Substitutions in a nanobody against 6-phosphogluconate dehydrogenase

Target, 6-phosphogluconate dehydrogenase (decarboxylating): MLSLPSHLCTVVNQDGAAVLDVSRNQISTLNSTGGFVWERLQQGQTVEEIIRGLANESNTDLAIVERGVQAFLEQLKSERLLSI

Starting nanobody, numbered sequentially along its chain: QVQLVESGGGSVQAGGSLRLSCAASGQTSSLAVVGWFRQAPGKEREGVAALSLFVIRPYYADSVKGRFTVSLDNAKNTVYLQMNSLKPEDTALYYCAATRRYPRNPFDPSNYDYWGQGTQVTVSA

The predicted pose of the binder on its target:
Amino acid sequence: MLSLPSHLCTVVNQDGAAVLDVSRNQISTLNSTGGFVWERLQQGQTVEEIIRGLANESNTDLAIVERGVQAFLEQLKSERLLSI
Amino acid sequence: QVQLVESGGGSVQAGGSLRLSCAASGQTSSLAVVGWFRQAPGKEREGVAALSLFVIRPYYADSVKGRFTVSLDNAKNTVYLQMNSLKPEDTALYYCAATRRYPRNPFDPSNYDYWGQGTQVTVSA
């Protein structure tokens, strides 16, 4: 189960998102695709739901989108923006 | 499904600056990392800078830290490499590359699926 750390503050806009990690005094900037995924993780959507939603929004093959979402999730874990 | 086109190469004297552009087209919304590589005659291709795209984060090889800056213009689907304080040893054919994976080593060319044709940078003493 994926969870977002509670000490993060997010500002979402049309070009992506800014995520403040207050515990580490760090700001991370997400591009538009990253922001799309991040927002839906905050809403509690499943990874499968997010992949389908992104594929529809970007008119992109599910296999391509799945690879990108998995890469994003791996980066979030390495940046300590995603726990599990 | 992704095309990459480099531009901005040229000749400059040592101490000068150049800005390279890597324009991406095609199915670009799920690209994870763009990397800049260079290859001088008789040498292996080496990674010099990279930019992760989902979480925007730059990475630099030690040989270029403080001199090169990588950035993104998301509206233009373009990644830039600003090269300052250029040295003759920076002379090379510069390539941009992209991948949909988040690589452990962003400077390893084997992690990249899409490649541009390259742009020449020549730095004279």
């Amino acid at each position: 189960m994926l969870s977002l750390p509670s000490h993060l503050c997010t500002v979402v806009n049309q070009d992506g998102a800014a995520v403040l990690d207050v515990s580490r005094n760090q700001i991370s900037t997400l591009n538009s695709t990253g922001g799309f995924v991040w927002e839906r993780l905050q809403q509690g959507q499943t990874v499968e739901e997010i992949i389908r939603g992104l594929a529809n929004e970007s008119n992109t093959d599910l296999a391509i989108v799945e690879r990108g979402v998995q890469a994003f999730l791996e980066q979030l874990k390495s940046e300590r923006l995603l726990s599990i | 499904q992704v095309q990459l086109v480099e531009s901005g190469g040229g000749s400059v004297q040592a101490g000068g600056s150049l800005r390279l552009s890597c324009a991406a087209s095609g199915q670009t919304s799920s690209l994870a990392v763009v990397g800049w590589f260079r290859q001088a005659p008789g040498k292996e291709r080496e990674g010099v800078a990279a930019l992760s795209l989902f979480v925007i984060r730059p990475y630099y090889a030690d040989s270029v830290k403080g001199r090169f800056t990588v950035s993104l213009d998301n509206a233009k689907n373009t990644v830039y490499l600003q090269m300052n304080s250029l040295k003759p040893e920076d002379t090379a054919l510069y390539y941009c590359a992209a991948t949909r994976r988040y690589p452990r080593n962003p400077f390893d060319p084997s992690n990249y699926d899409y490649w541009g044709q390259g742009t020449q940078v020549t730095v004279s003493a």

Every structure and binding outcome described here came from computation rather than experiment.

Under Ala32→Tyr and Phe54→Thr, interaction with the target was predicted to be strongly disfavoured relative to the starting baseline. In CDR2, Phe54 had rested against target Thr33, Gly68 and Phe72, while Ala32 in CDR1 only grazed target Ala71. No reliable pose emerged, perhaps because aromatic packing was lost or the tyrosine lacked room.

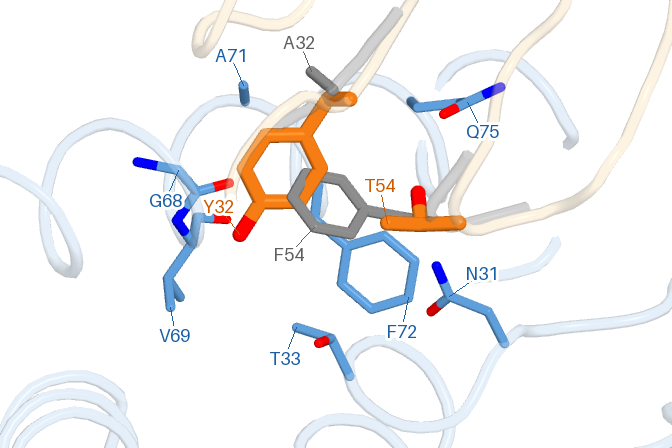
Phe54→Thr and Ala32→Tyr near target Thr33, Ala71 and Phe72, with old side chains gray, new ones orange and target residues blue. Throughout, dashed lines are the polar contacts of just the one model drawn; the text follows the consensus of the predictions, so the two can differ.

With Ser29→Gly and Phe54→Leu, computed binding came out far weaker than for the baseline. Ser29 in CDR1 had made a backbone hydrogen bond to target Thr33. The design could not be placed confidently; glycine may have loosened the loop, or leucine may have been a poor replacement for a flat ring.

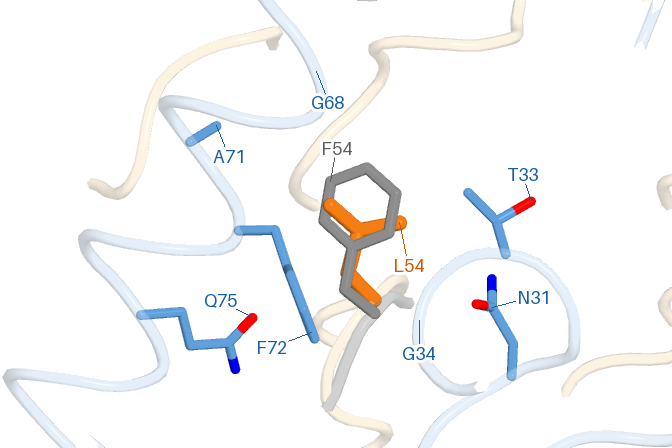
Phe54→Leu beside target Asn31, Thr33, Gly68 and Phe72.

Following Ser52→Thr, Val55→Ile and Arg57→Lys, all in CDR2, the modelled complex was more stable, and this design became the baseline. Ile55 kept valine's contacts with target Phe72 and Gln75 and also reached target Leu30, Leu76 and Glu79. Thr52 preserved a hydrogen bond to target Gln75, while Lys57 retained the salt bridge to target Glu79 but lost a hydrogen bond to target Ser28. Better filling of a largely hydrophobic pocket was a plausible cause, though no substitution was tested alone.

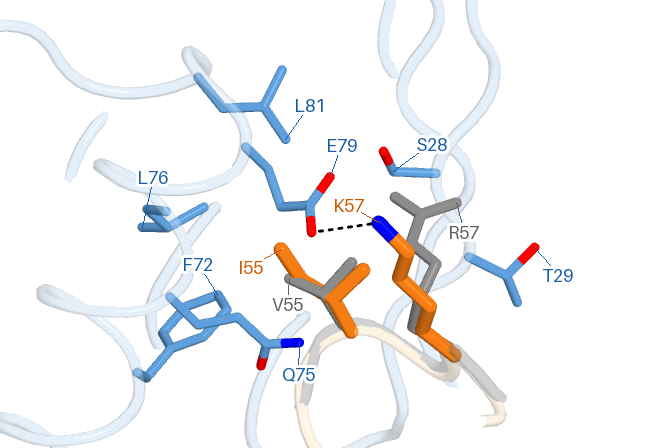
Val55→Ile and Arg57→Lys with target Ser28, Phe72, Leu76 and Glu79.

Given Ile55→Pro and Tyr102→Leu, the design was expected to fall far short of the baseline. It had no dependable pose. Proline could have disturbed both the packing at position 55 and its backbone hydrogen bond to target Gln75. In CDR3, leucine removed a ring that had lain along the target helix from Ala71 to Ser78.

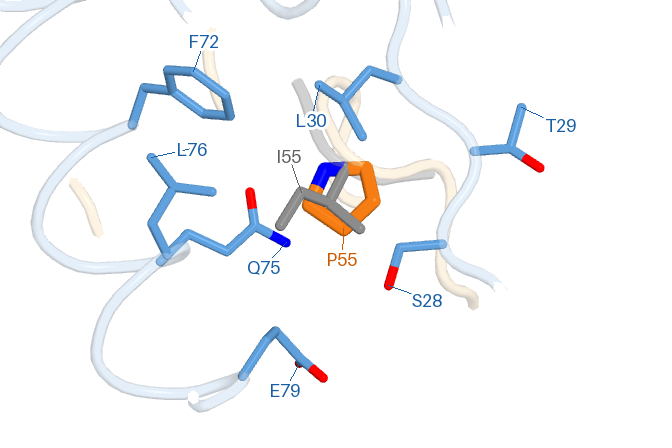
Ile55→Pro, laid onto the earlier design's pose, near target Leu30, Phe72 and Gln75.

Under Ser29→His, Phe54→Thr and Lys57→His, association was predicted to be heavily disfavoured. The binding geometry was left uncertain. The Phe54 ring was gone again, and histidine, mostly uncharged at neutral pH, was probably a poorer partner than lysine for target Glu79.

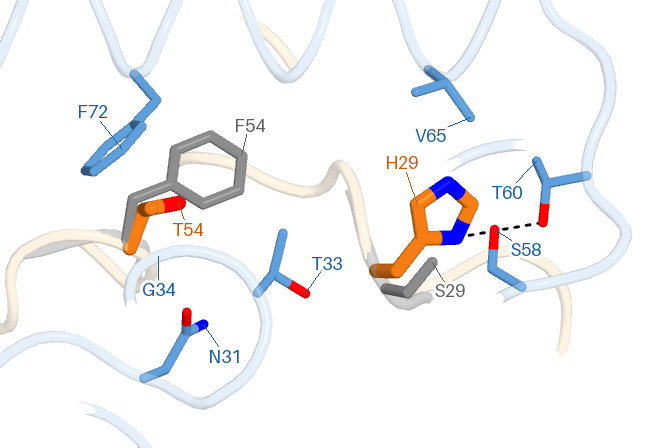
Phe54→Thr and Ser29→His near target Asn31, Thr33, Thr60 and Phe72.

With Gln27→Arg, Leu53→Ser and Arg100→Tyr, predicted binding came out much weaker than for the baseline. Arg27 turned a marginal CDR1 contact into a salt bridge with target Asp61, and Ser53 kept the backbone hydrogen bond to target Asn31. In CDR3, Tyr100 lay against target Ile64 and Arg67, removing a like-charge pairing with the latter. These apparently helpful contacts did not explain the loss.

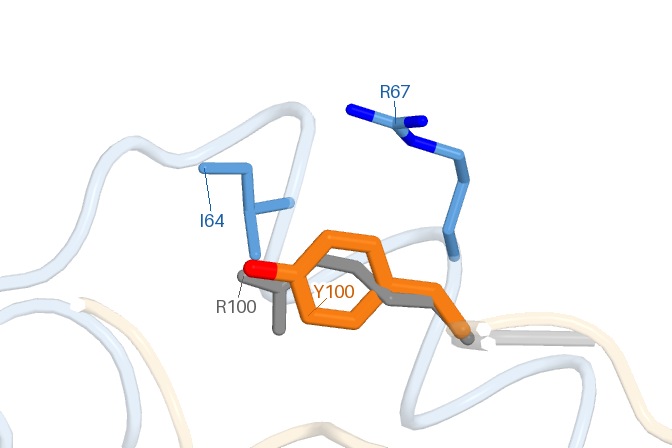
Arg100→Tyr beside target Ile64 and Arg67.

Following Ile56→Leu, Arg100→Lys and Tyr102→Glu, the computed complex was far less stable. No convincing pose was found. Ile56 had paired backbone to backbone with target strand residue Thr29, an arrangement that suits β-branched residues. Lys100 conserved the charge, but Glu102 replaced a ring with a carboxylate that target Glu74 might have repelled.

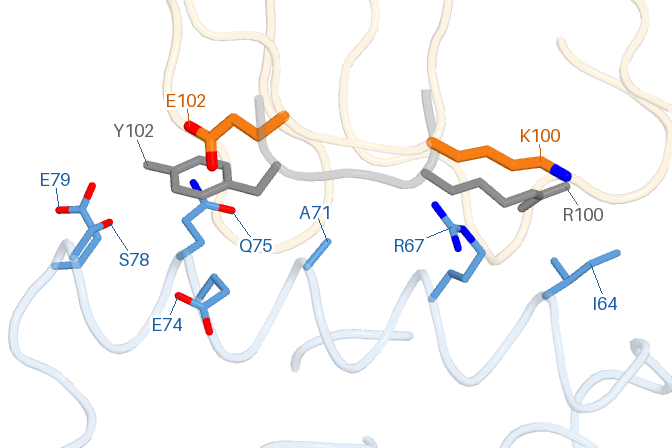
Tyr102→Glu and Arg100→Lys along target Ile64, Arg67, Glu74 and Ser78.

Given Phe54→Tyr and Ile56→Leu, the design was expected to bind far less well than the baseline. Tyr54 retained phenylalanine's contacts, and Leu56 still paired with target Thr29 but stopped packing against target Asn31. Elsewhere, binder Tyr102 lost its packing against target Ser78, and hydrogen bonds to target Ser32 and Ser58 appeared. Such modest shifts hardly explained the drop; a buried hydroxyl or lost β-branching may have contributed.

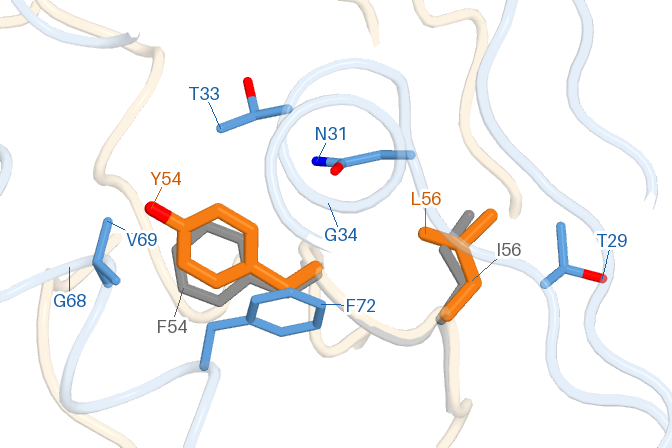
Phe54→Tyr and Ile56→Leu with target Thr29, Asn31, Gly68 and Phe72.

Under Ser29→Arg and Ile55→Thr, the modelled interaction was strongly disfavoured. Without a trustworthy pose, the new contacts were unknown. Threonine, smaller and more polar than isoleucine, probably suited target Leu30, Phe72 and Leu76 poorly, though the bulky arginine in CDR1 could also have interfered.

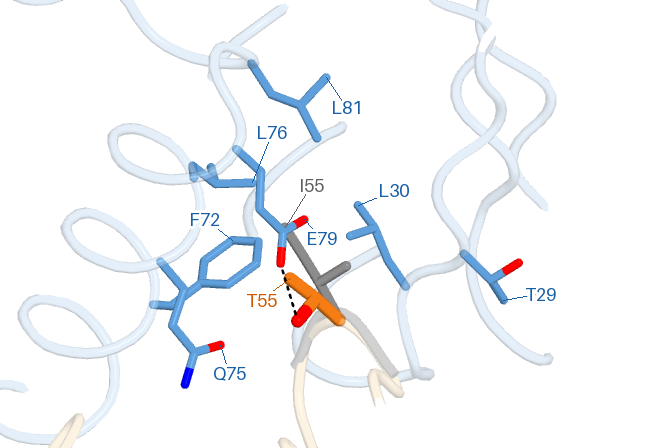
Ile55→Thr among target Leu30, Phe72, Gln75 and Leu76.

With Ser30→Leu and Thr52→Phe, predicted binding came out stronger, and both were carried into the new baseline. Ser30 in CDR1 had only brushed the target, whereas leucine settled against target Thr33, Ile64, Val65 and Gly68. Phe52 exchanged the hydrogen bond to target Gln75 for packing against it. Binder Phe54 also reached target Ala71, while Ile56 and Tyr102 shed their packing against target Asn31 and Ser78, respectively. Together, the substitutions probably buried enough nonpolar surface to outweigh those losses.

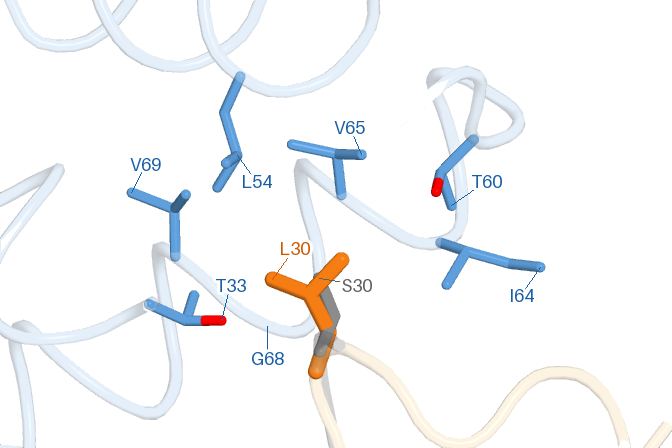
Ser30→Leu near target Thr33, Ile64, Val65 and Gly68.

Following Ile55→Arg, Ile56→Leu and Tyr59→Asp, the complex was predicted to be much less stable. Its arrangement could not be established. Arginine brought bulk and charge to a mostly nonpolar pocket, Leu56 again removed β-branching, and Asp59 may have repelled target Glu79, which tyrosine had scarcely reached.

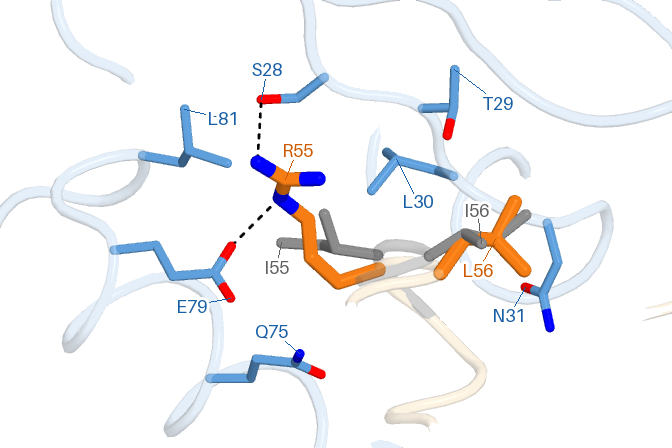
Ile55→Arg and Ile56→Leu beside target Thr29, Leu30, Asn31 and Glu79.

Given Leu30→Ser and Ile55→Val, the design was expected to fall short of the baseline. Both restored starting residues. Ser30 held only target Ile64 from leucine's patch, and Val55 no longer reached target Leu76. The result supported the value of the larger aliphatic side chains as a pair, without separating them.

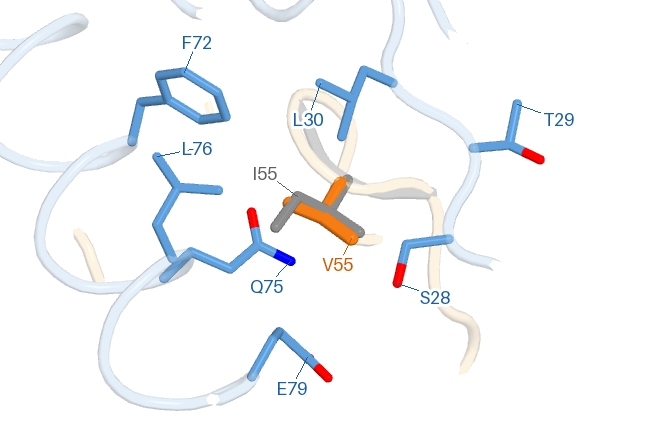
Ile55→Val among target Leu30, Phe72, Leu76 and Glu79.

Under Leu53→Val, Phe54→Ser and Ile55→Val, interaction was computed to be sharply disfavoured. The backbone hydrogen bonds at all three positions survived, but Ser54 lost target Thr33, Gly68 and Ala71, and Val55 lost target Leu76 and Glu79. Backbone bonding apparently could not compensate for thinner side-chain packing.

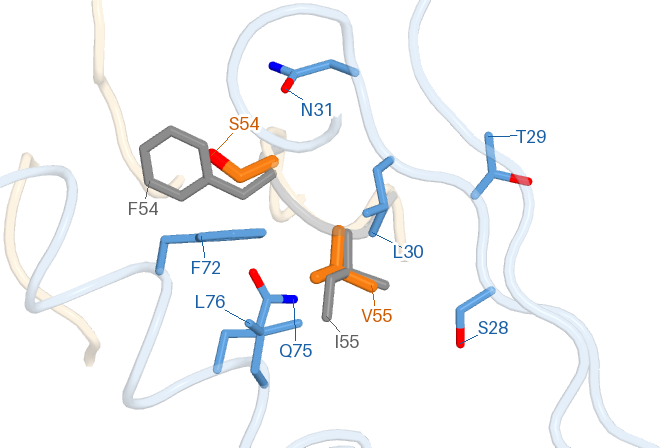
Ile55→Val and Phe54→Ser with target Leu30, Asn31, Phe72 and Leu76.

With Ala32→Leu, Ile55→Thr and Arg101→His, modelled binding came out far weaker than for the baseline. No pose was credible. Ala32 and Arg101 had made only glancing contacts near target Ala71, so the polar residue at position 55 was the natural suspect, although crowding by Leu32 remained possible.

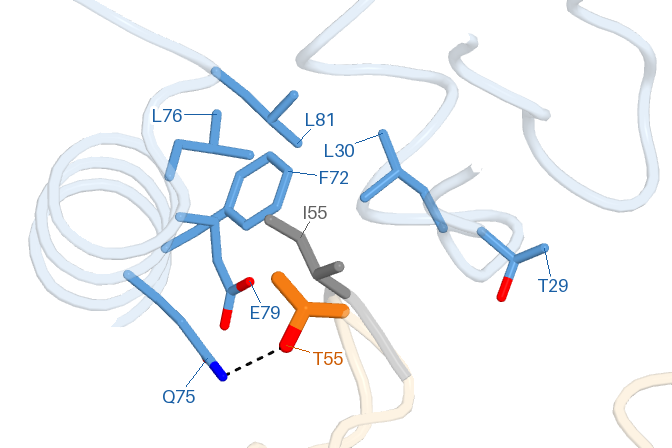
Ile55→Thr near target Leu30, Phe72, Leu76 and Leu81.

Following Leu53→Glu and Arg100→Tyr, the predicted complex was less stable. Glu53 kept the backbone hydrogen bond to target Asn31, and Tyr100 touched target Ile64 and Arg67 just as arginine had. The contacts offered no explanation, though changing these two positions together had accompanied a loss before.

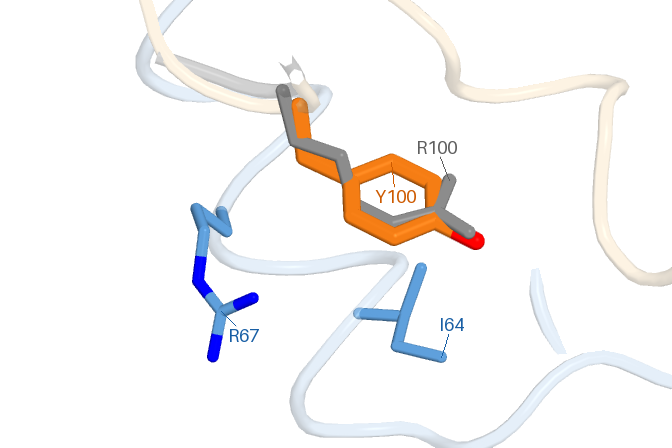
Arg100→Tyr with target Ile64 and Arg67.

Given Tyr59→Gln and Tyr102→Phe, the design was expected to roughly equal the baseline, which was retained. Gln59 gave up a faint contact with target Glu79. Phe102 lost the hydrogen bond to target Ser78 but lay against it and target Ala71, Glu74 and Gln75, suggesting that the ring mattered more than its hydroxyl.

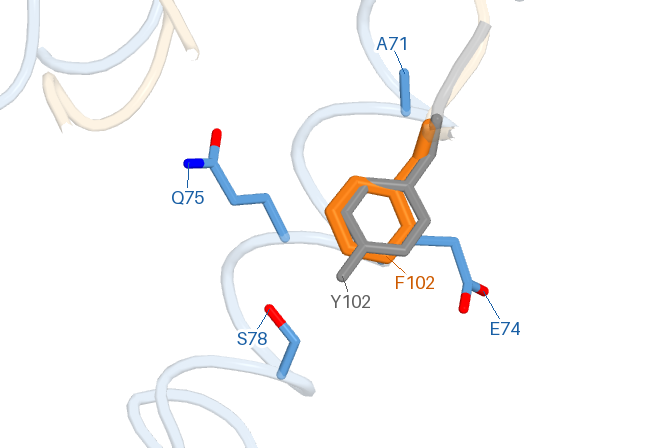
Tyr102→Phe along target Ala71, Glu74, Gln75 and Ser78.

Under Ser29→Thr, Ala32→Glu and Ile55→Lys, binding was predicted to be strongly disfavoured. Thr29 gained a hydrogen bond to target Thr60, and Glu32 pressed against target Ala71. Lys55 formed a salt bridge with target Glu79 and reached target Ser28 and Leu81, but left Phe72 and Leu76. The new polar bonds probably did not repay the lost hydrophobic packing and the cost of partly burying charges.

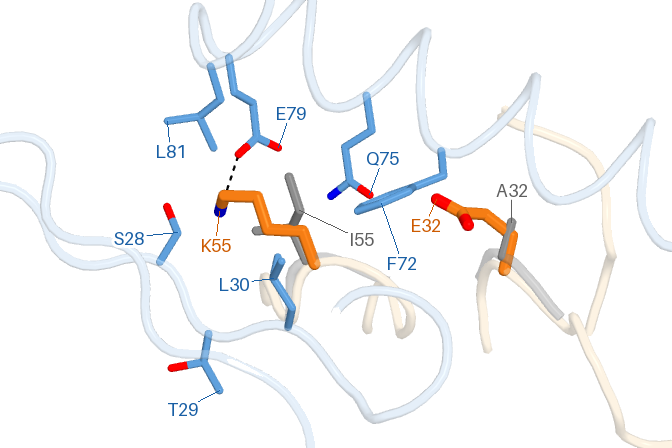
Ile55→Lys and Ala32→Glu near target Leu30, Phe72, Glu79 and Leu81.

With Ser29→Pro, Tyr59→Ile and Tyr102→Phe, computed binding came out about equal to the baseline, which stayed in place. Pro29, like serine, only skimmed target Thr60, Ile59 made no lasting contact, and Phe102 again covered the helix. Binder positions 29 and 59 thus seemed peripheral in this background.

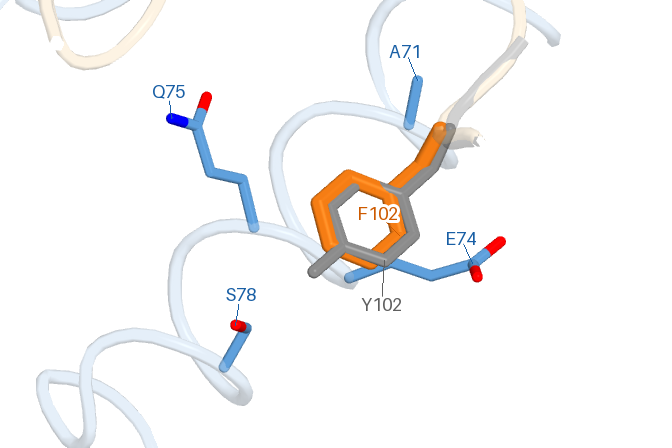
Tyr102→Phe beside target Ala71, Glu74, Gln75 and Ser78.

Following Leu30→Met, Arg101→Trp and Tyr102→His, the modelled complex was about equally stable, and the baseline stood. Met30 kept target Val65 and traded leucine's other contacts for target Leu54. Trp101 leaned on target Arg67, which arginine had hardly met, and His102 held the ring contacts without the hydrogen bond to target Ser78. Binder Tyr59 also gained a hydrogen bond to target Glu79, so gains and losses may have cancelled.

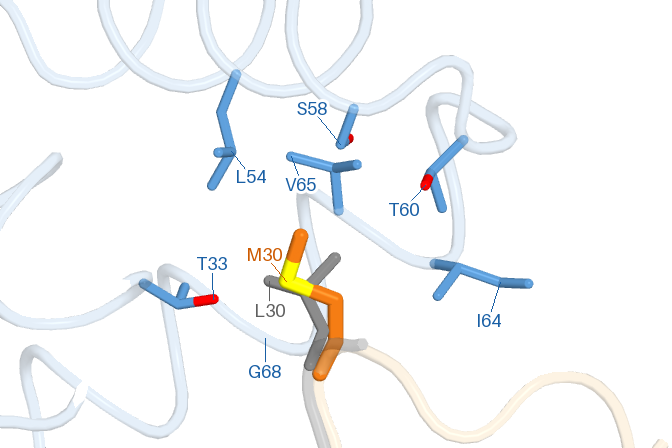
Leu30→Met near target Thr33, Leu54, Ile64 and Val65.

The best design overall carried Ser30→Leu, Ser52→Phe, Val55→Ile and Arg57→Lys, had a confidently modelled interface, and was predicted to bind far better than the starting nanobody.

Its sequence: QVQLVESGGGSVQAGGSLRLSCAASGQTSLLAVVGWFRQAPGKEREGVAALFLFIIKPYYADSVKGRFTVSLDNAKNTVYLQMNSLKPEDTALYYCAATRRYPRNPFDPSNYDYWGQGTQVTVSA

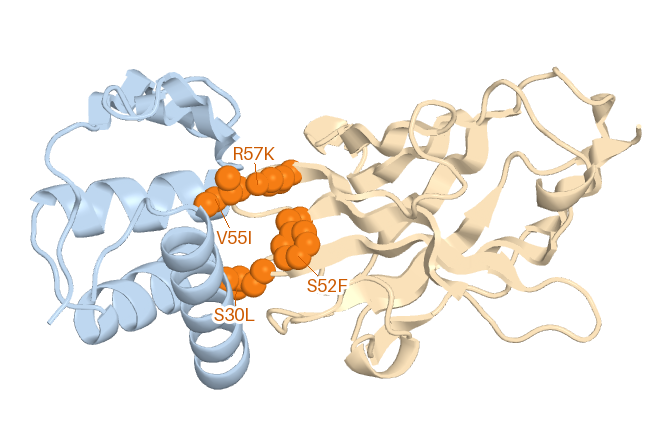
The whole final complex, with the target pale blue, the binder pale orange and side chains that differ from the start as orange spheres.

The predictions favoured a binder anchored through CDR2, with backbone hydrogen bonds from positions 53 to 56 to target Thr29, Asn31 and Gln75. They preferred phenylalanine at 54, against target Thr33, Gly68, Ala71 and Phe72, and isoleucine at 55, in the pocket lined by target Leu30, Phe72 and Leu76. Around that core, the favoured designs had a sizeable nonpolar residue at 30 near target Val65, phenylalanine at 52, isoleucine at 56, a positive charge at 57 facing target Glu79, and an aromatic ring at 102 along the helix.

Designs were predicted to suffer when they replaced Phe54, even with tyrosine or leucine, or put proline or a polar or charged residue at 55. Enlarging Ala32, using leucine at 56, changing Leu53 or Arg100, and removing the ring at 102 also accompanied losses. Because substitutions always came in groups, these preferences remained inferences, but close nonpolar packing served predicted binding more consistently than added hydrogen bonds or salt bridges.